The target is a DUF4262 domain-containing protein from Capnocytophaga sp. oral taxon 326.

Target sequence: MANQYINKLTSDIEKYGFGVIMVPQTDYLPSFAYTVGLWKSYKHPELITLGMPIDILHTILNTVAFEGVKKGKSIEIGKNYRGVLEKHPVQFLTVDKRNIPDYFGQAINYYQTADFPALQLIWPDDKGGIPL

Starting minibinder sequence: SERLERILERMRQQIRAFLYGAIDLGFEKGNEKILERFAEYLKSSLKRYIKIMKEAGKPEEEIEKLEKFVENLNLEEFKKLLKKFEKKLEQ

In silico complex, binder last:
């Protein structure tokens, strides 16, 4: 008999169309946060961002998802977006598929595949994308 | 090694990006609680950076300077850092 397991992530996806995973920093990786469910619910790439306190990252991803993705707004790669930070723009870059297994563990578990698109929200002066 | 040098370079880039966030989300809004969280995050990030510097065999003088900065980092020193960074952005 399969054990039906409902956790907060699954509940958030059912209620809001997505959830946000927060990963604390380790010895060599900064903290990061990413979405799960945007692809299923809205056919929008999952989002990831990193390098700030995890509660800040969580808030930012929720804002982008609720005010942008759920309202049907598309994201243009390399375009300067304002309103996420006060004075400085942010941009979005495509996440290289080779990096998805290193960061998106709970999304892979949810989709049962690593075959989904993802975008990284990058801060000003962070041109390198997800670090290796 | 070249691997460790690449890691250090990416960590520097991440710290610079983090400082933009600290300015916009904390410093510009006058929110000292948010600034304290960013300052603590910077401490953790620099401790990791120092660990990698030691593994990469970087000069002890460079390591000691960063260790002293981390040891003395508080909200006021963090604000001074943000002011310096903000001035460089205007250039």
């Amino acid at each position: 008999m399969a054990n039906q397991y409902i956790n907060k992530l699954t509940s958030d996806i059912e209620k809001y169309g997505f959830g946000v995973i927060m990963v604390p920093q380790t010895d060599y990786l900064p903290s990061f946060a990413y979405t799960v469910g945007l692809w299923k619910s809205y056919k929008h790439p999952e989002l990831i961002t990193l390098g700030m306190p995890i509660d800040i990252l969580h808030t930012i991803l929720n804002t982008v998802a609720f005010e942008g993705v759920k309202k049907g707004k598309s994201i243009e790669i390399g375009k300067n977006y304002r309103g996420v930070l006060e004075k400085h723009p942010v941009q979005f870059l495509t996440v290289d598929k080779r990096n998805i297994p290193d960061y998106f563990g709970q999304a892979i578990n949810y989709y049962q595949t690593a075959d989904f698109p993802a975008l990284q929200l990058i801060w000003p002066d962070d041109k390198g994308g997800i670090p290796l | 090694s070249e691997r460790l040098e690449r890691i250090l370079e990416r960590m520097r880039q991440q710290i610079r990006a983090f400082l933009y966030g600290a300015i916009d989300l904390g410093f510009e809004k006058g929110n000292e609680k948010i600034l304290e969280r960013f300052a603590e995050y910077l401490k953790s990030s620099l401790k990791r950076y120092i660990k990698i510097m030691k593994e990469a065999g970087k000069p002890e003088e460079e390591i000691e300077k960063l260790e002293k900065f981390v040891e003395n980092l508080n909200l006021e020193e963090f604000k001074k850092l943000l002011k310096k960074f903000e001035k460089k952005l205007e250039q």

Every structure and binding effect described here is computed, not measured.

## Step 1: Y41M

What is your call on Y41M: keep, cut or indifferent? Cut, because predicted binding worsens. Tyr41, in the binder's second helix, lies against the target's Gln25, Gly51, Met52 and Pro53 and hydrogen-bonds with Ser31, including its backbone. Methionine holds on to Pro53 alone, and the binder settles differently. A flexible, nonpolar chain seems a poor substitute for a broad ring tipped with a hydroxyl.

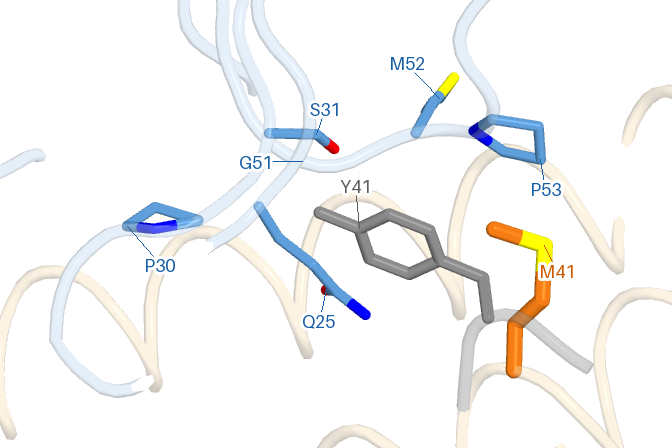
Y41M beside target residues Gln25, Ser31 and Gly51 to Pro53, with the old side chain gray, the new one orange and the target's residues blue. In every panel, a dashed line is a polar contact in that particular model; the discussion ignores those that don't recur across predictions.

## Step 2: Y41D

Compared with the current lead, still the starting design, does Y41D improve binding? No, predicted binding declines. Aspartate only grazes the target's Pro53, and the bonds to Ser31 disappear. The binder moves, and its Phe38 leaves the target's Met52. Aspartate can accept hydrogen bonds, but it is probably too short to make them here, and its charge is ill suited to replacing a ring.

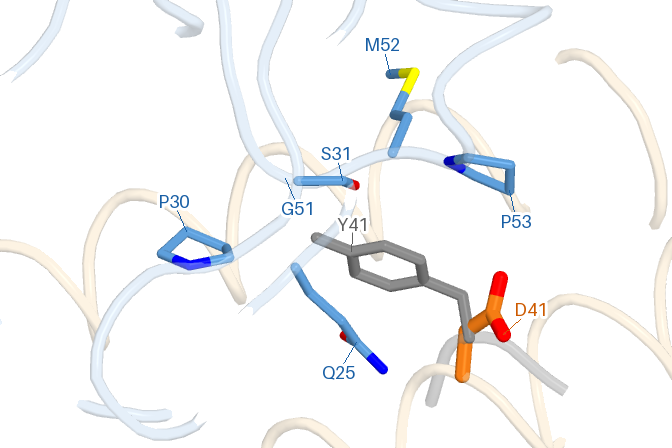
Y41D with target residues Gln25, Ser31, Met52 and Pro53.

## Step 3: Y41S

Does binding survive Y41S intact? No, it is predicted to weaken. Serine offers a hydroxyl, as tyrosine does, but holds it close to the binder's backbone. It makes no bond to the target's Ser31 and hardly reaches Pro53, and the binder again repositions. A hydroxyl apparently does little without the ring that carries it out to the target.

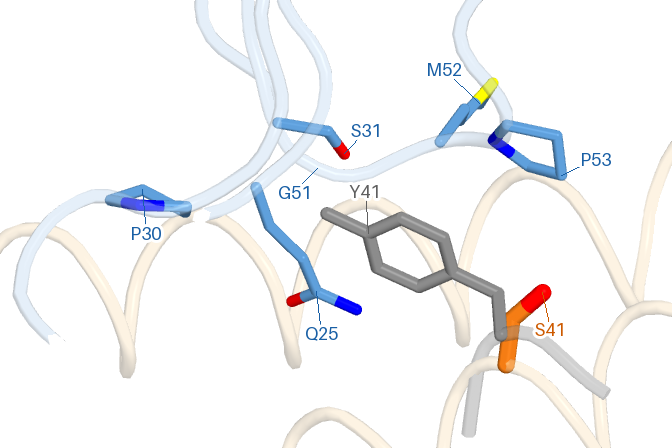
Y41S with target residues Ser31, Gly51, Met52 and Pro53.

## Step 4: K51D

What do you predict K51D does to complex formation? The complex is predicted to be disfavoured. Lys51, further along the binder's second helix, forms a salt bridge with Asp27 in a target loop. Aspartate finds no lasting partner. The likely cost is trading a long, positive side chain for a short, negative one next to an acidic target residue.

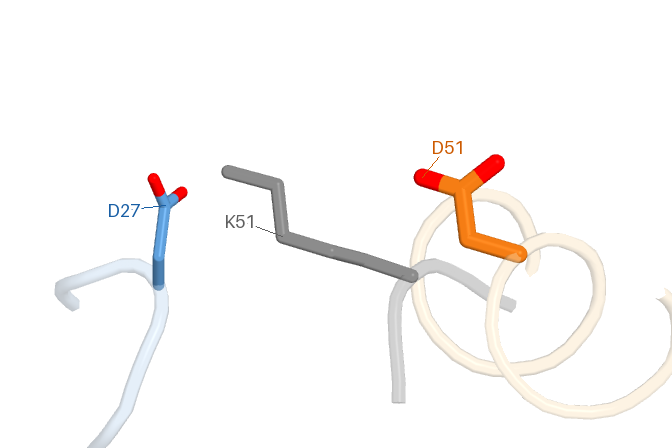
K51D with the target's Asp27.

## Step 5: Y41T

Would you keep Y41T, cut it, or call it indifferent? Cut it, as predicted binding is far worse. Tyrosine's contacts with the target's Gln25, Ser31 and Gly51 to Pro53 give way to a model too uncertain to read. Threonine lacks the ring's reach, and its branch near the backbone is unfavourable in a helix, so both may contribute.

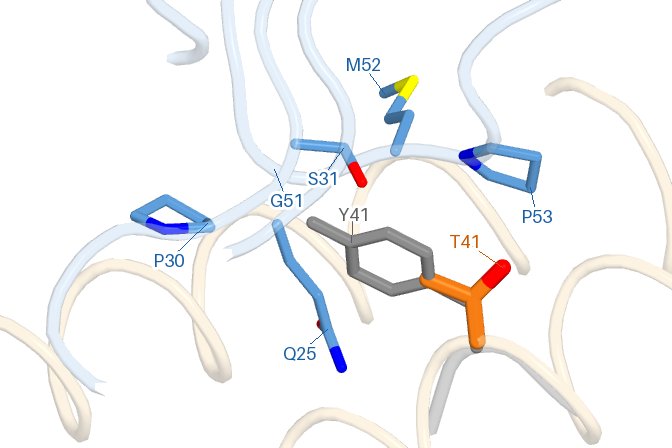
Y41T with target residues Gln25, Ser31, Met52 and Pro53.

## Step 6: Y41I

Does the Y41I version bind better than the current lead? No, predicted binding falls sharply, and the binder cannot be placed reliably on the target. Isoleucine is hydrophobic, but has neither a flat face for the target's Gly51 to Pro53 nor a hydroxyl for Ser31. It shares threonine's branching close to the backbone, which may be why these two fare worse than the other replacements.

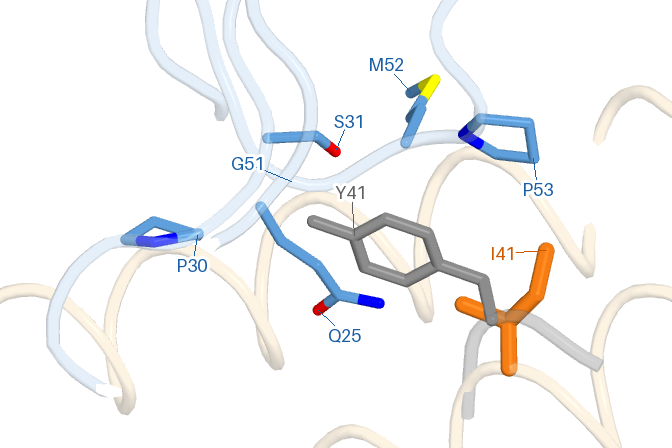
Y41I with target residues Ser31, Gly51, Met52 and Pro53.

## Step 7: D24E

Does binding come through D24E intact? Yes, and it is predicted to improve, so this becomes the current lead. Asp24, in the binder's first helix, hydrogen-bonds to the backbone of the target's Glu86, Lys87 and His88. Glutamate preserves those bonds while giving up a further one to His88. Elsewhere, the binder's Arg48 gains contact with the target's Tyr28 to Pro30. The extra methylene may let the carboxylate grip its loop while the rest of the binder sits more comfortably.

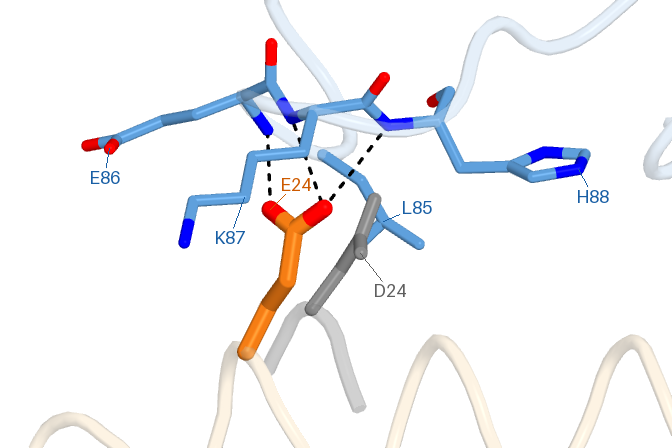
D24E with the target loop from Leu85 to His88.

## Step 8: G21T

How do you expect G21T to affect complex formation? The complex is predicted to be favoured, and the mutation joins D24E in the current lead. Gly21, in the binder's first helix, scarcely meets the target's Met52 and Leu85. Threonine rests against Met52, although the binder's Phe38 loses its own contact with that residue. The new side chain plausibly fills space that glycine leaves empty.

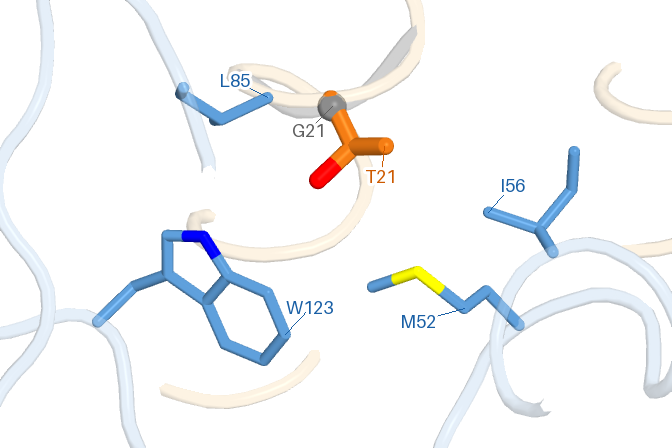
G21T with target residues Met52, Ile56, Leu85 and Trp123.

## Step 9: Q13R

Is Q13R a keep, a cut or indifferent? Indifferent: predicted binding is about level, and the current lead stays. Gln13, in the binder's first helix, only brushes the target's Asp125. Arginine could in principle pair with that acid, but forms no persistent contact. An opposite charge nearby is no guarantee of a salt bridge.

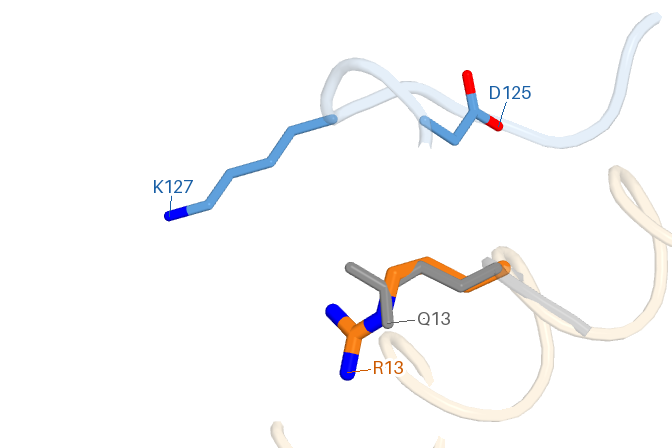
Q13R with target residues Asp125 and Lys127.

## Step 10: E24W

Set against the current lead, does E24W improve binding? No, predicted binding drops steeply, and the model offers no trustworthy arrangement of the complex. The binder's Glu24 hydrogen-bonds to the target backbone from Glu86 to His88, as aspartate did before it. Tryptophan has no carboxylate to accept those bonds, and its bulky rings probably crowd the loop.

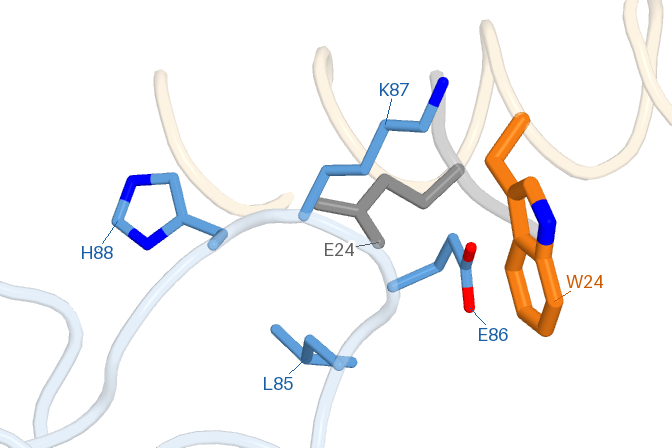
E24W with target residues Leu85, Glu86, Lys87 and His88.

## Step 11: A17V

Does A17V leave binding intact? No, it is predicted to weaken greatly. Ala17, in the binder's first helix, sits against the target's Trp123. Valine touches the same residue, so the contacts alone do not explain the drop. The space may fit only a methyl group, or valine's branching may strain the helix.

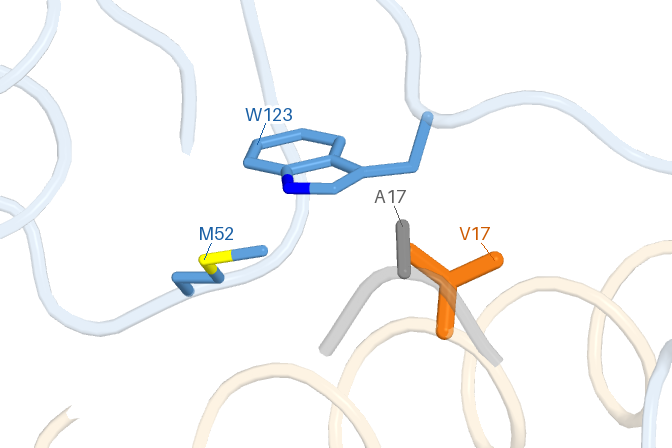
A17V with target residues Met52 and Trp123.

## Step 12: L81F

What is your forecast for complex formation with L81F? It is predicted to be essentially unaffected, so leucine stays. Leu81, in the binder's fourth helix, nestles against Pro131 and Leu132 at the end of the target chain. Phenylalanine does the same, while the binder's Leu46 loses touch with Leu132. This nonpolar patch seems to accept either side chain without rewarding the larger one.

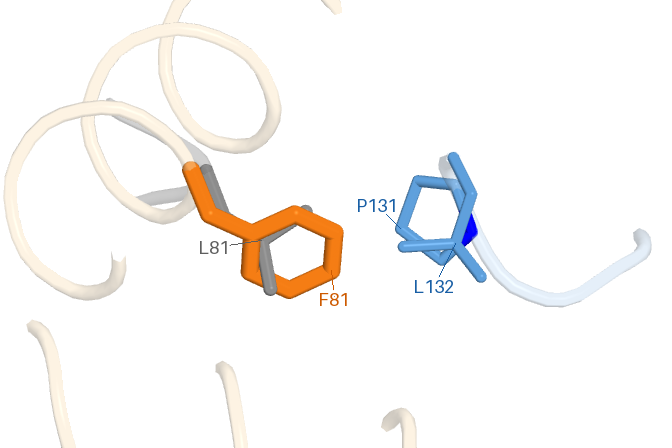
L81F with target residues Pro131 and Leu132.

## Step 13: R16E

Keep, cut or indifferent: where does R16E fall? Cut, since predicted binding worsens. Arg16, in the binder's first helix, forms a salt bridge with the target's Asp125, lies along Lys127 and Gly128, and hydrogen-bonds to the Gly128 backbone. Glutamate loses these interactions and puts a negative charge close to Asp125. Replacing attraction with repulsion is the likely cause.

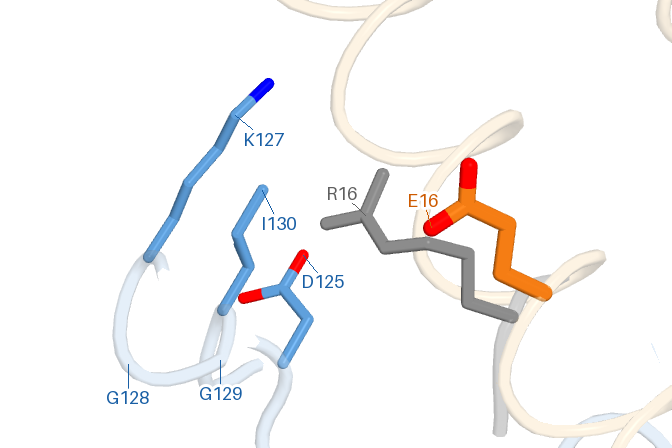
R16E with the target's Asp125 and Lys127 to Ile130.

## Step 14: F38S

Is binding better with F38S than in the current lead? No, it is predicted to be much poorer, with no dependable placement of the binder. Phe38, in the binder's second helix, covers the target's Pro53 and Ile56. Small, polar serine presumably leaves that hydrophobic surface uncovered, and may also loosen the binder's own core.

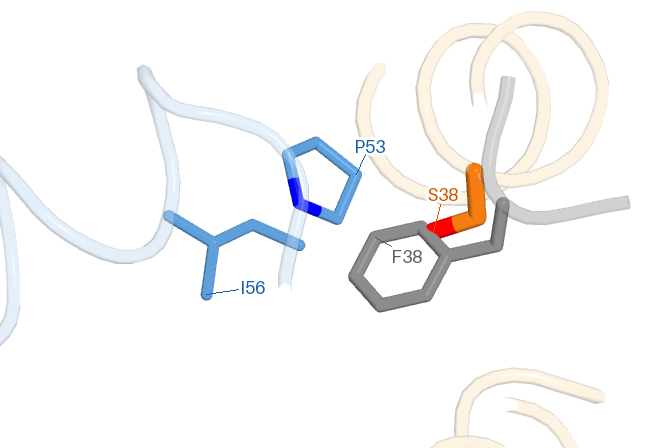
F38S with target residues Pro53 and Ile56.

## Step 15: R37K

Does binding hold up under R37K? Yes, and it is predicted to improve, so the current lead now carries R37K alongside D24E and G21T. Arg37, in the binder's second helix, forms a salt bridge with Asp55 on a target helix, and lysine retains it. Meanwhile the binder's Gln14 gains a hydrogen bond to the target's Leu50 backbone and contact with Gly51. These might help, but they also appear with R16E, so the contacts do not fully explain the gain.

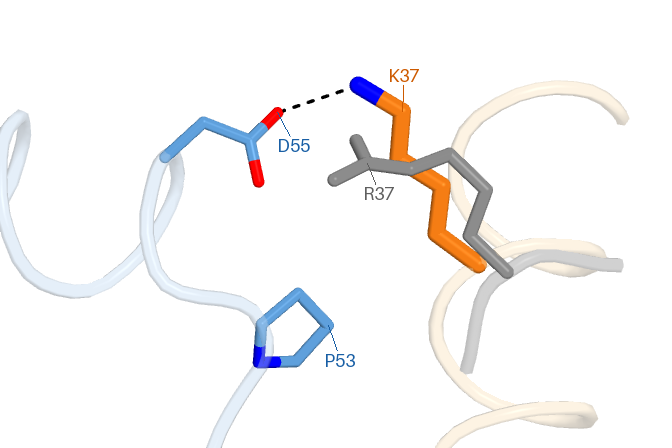
R37K with target residues Pro53 and Asp55.

## Step 16: Q14G

What should Q14G do to complex formation? The complex is predicted to be disfavoured. Gln14, in the binder's first helix, lies against the target's Leu50 and Gly51 and bonds to the Leu50 backbone. Glycine leaves only a faint touch. The binder changes position, and its Tyr41 loses the bond to the target's Ser31 backbone. Glutamine may help hold the binder in register, and glycine also tends to destabilise helices.

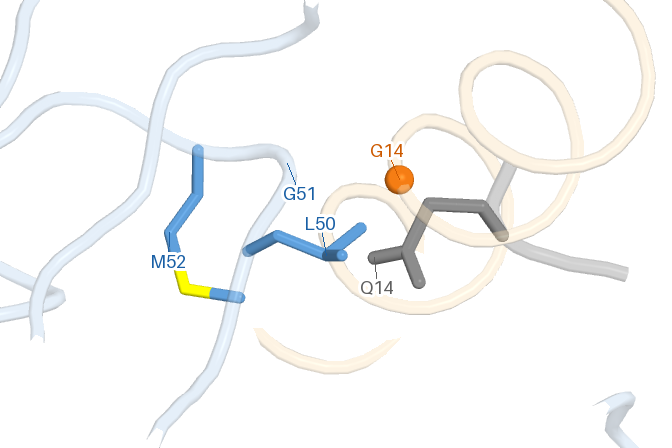
Q14G with target residues Leu50, Gly51 and Met52.

## Step 17: E28K

How would you call E28K: keep, cut or indifferent? Indifferent, as predicted binding is roughly flat, and the current lead is unchanged. Glu28, in the binder's first helix, forms a salt bridge with the target's Lys87. Lysine replaces that pairing with neighbouring positive charges, at no clear cost. Perhaps these flexible side chains are exposed enough for water to screen them.

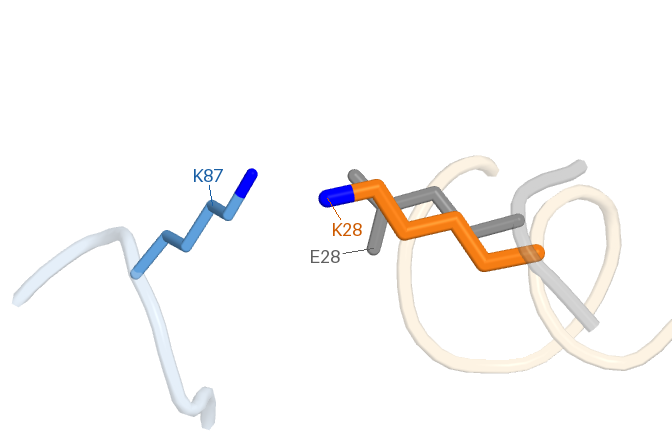
E28K with the target's Lys87.

## Step 18: T21V

Does the T21V version improve on the current lead's binding? No, predicted binding declines heavily. In the current lead, the binder's Thr21 both touches the target's Met52 and hydrogen-bonds to Trp123. Valine, nearly the same shape, touches both residues but cannot make that bond, and the binder's Gln14 also loses its hold on the target's Leu50. This suggests that threonine's hydroxyl matters, beyond simply filling space.

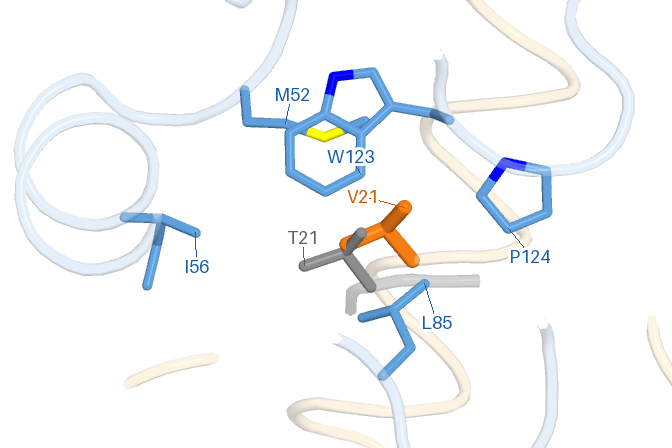
T21V with target residues Met52, Leu85, Trp123 and Pro124.

## The resulting design

The best design overall is the one from step 15, combining G21T, D24E and R37K. Its predicted binding is far better than that of the starting design, and its interface is modelled with confidence.

Final sequence: SERLERILERMRQQIRAFLYTAIELGFEKGNEKILEKFAEYLKSSLKRYIKIMKEAGKPEEEIEKLEKFVENLNLEEFKKLLKKFEKKLEQ

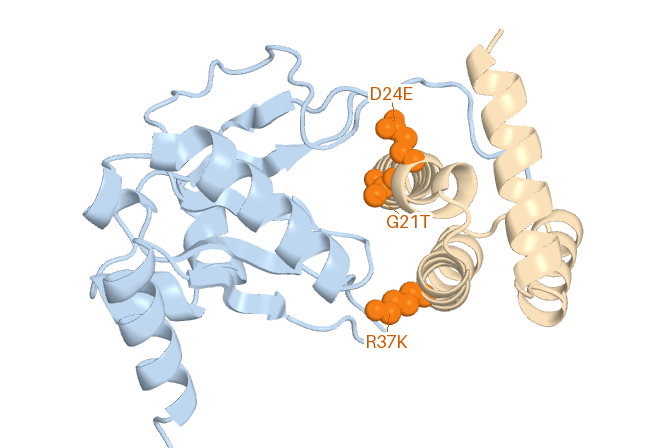
The whole final complex, with the target pale blue, the binder pale orange and the side chains that differ from the start as orange spheres.

## What this target wants

The predictions favour an interface carried mainly by the binder's first two helices. In the second, they favour aromatic side chains around the target's Pro53: phenylalanine at 38, reaching Ile56, and tyrosine at 41, bonding to Ser31. In the first, they favour glutamine at 14 for the target's Leu50 backbone, a small alanine at 17 against Trp123, and threonine at 21 to meet Met52 and bond to Trp123. Position 24 does best with a carboxylate for the target's Glu86 to His88 backbone, glutamate ahead of aspartate.

Positive side chains are favoured opposite the target's acids: arginine at binder position 16 for Asp125, lysine over arginine at 37 for Asp55, and lysine at 51 near Asp27. There is more freedom at binder positions 13, 28 and 81, where the mutations tried make little predicted difference.

The predictions argue against removing the rings at binder positions 38 or 41, placing aspartate at 51 or glutamate at 16, and stripping position 14 down to glycine. They also weigh heavily against tryptophan at 24 and valine at either 17 or 21, where added bulk or a missing hydrogen-bonding group appears costly.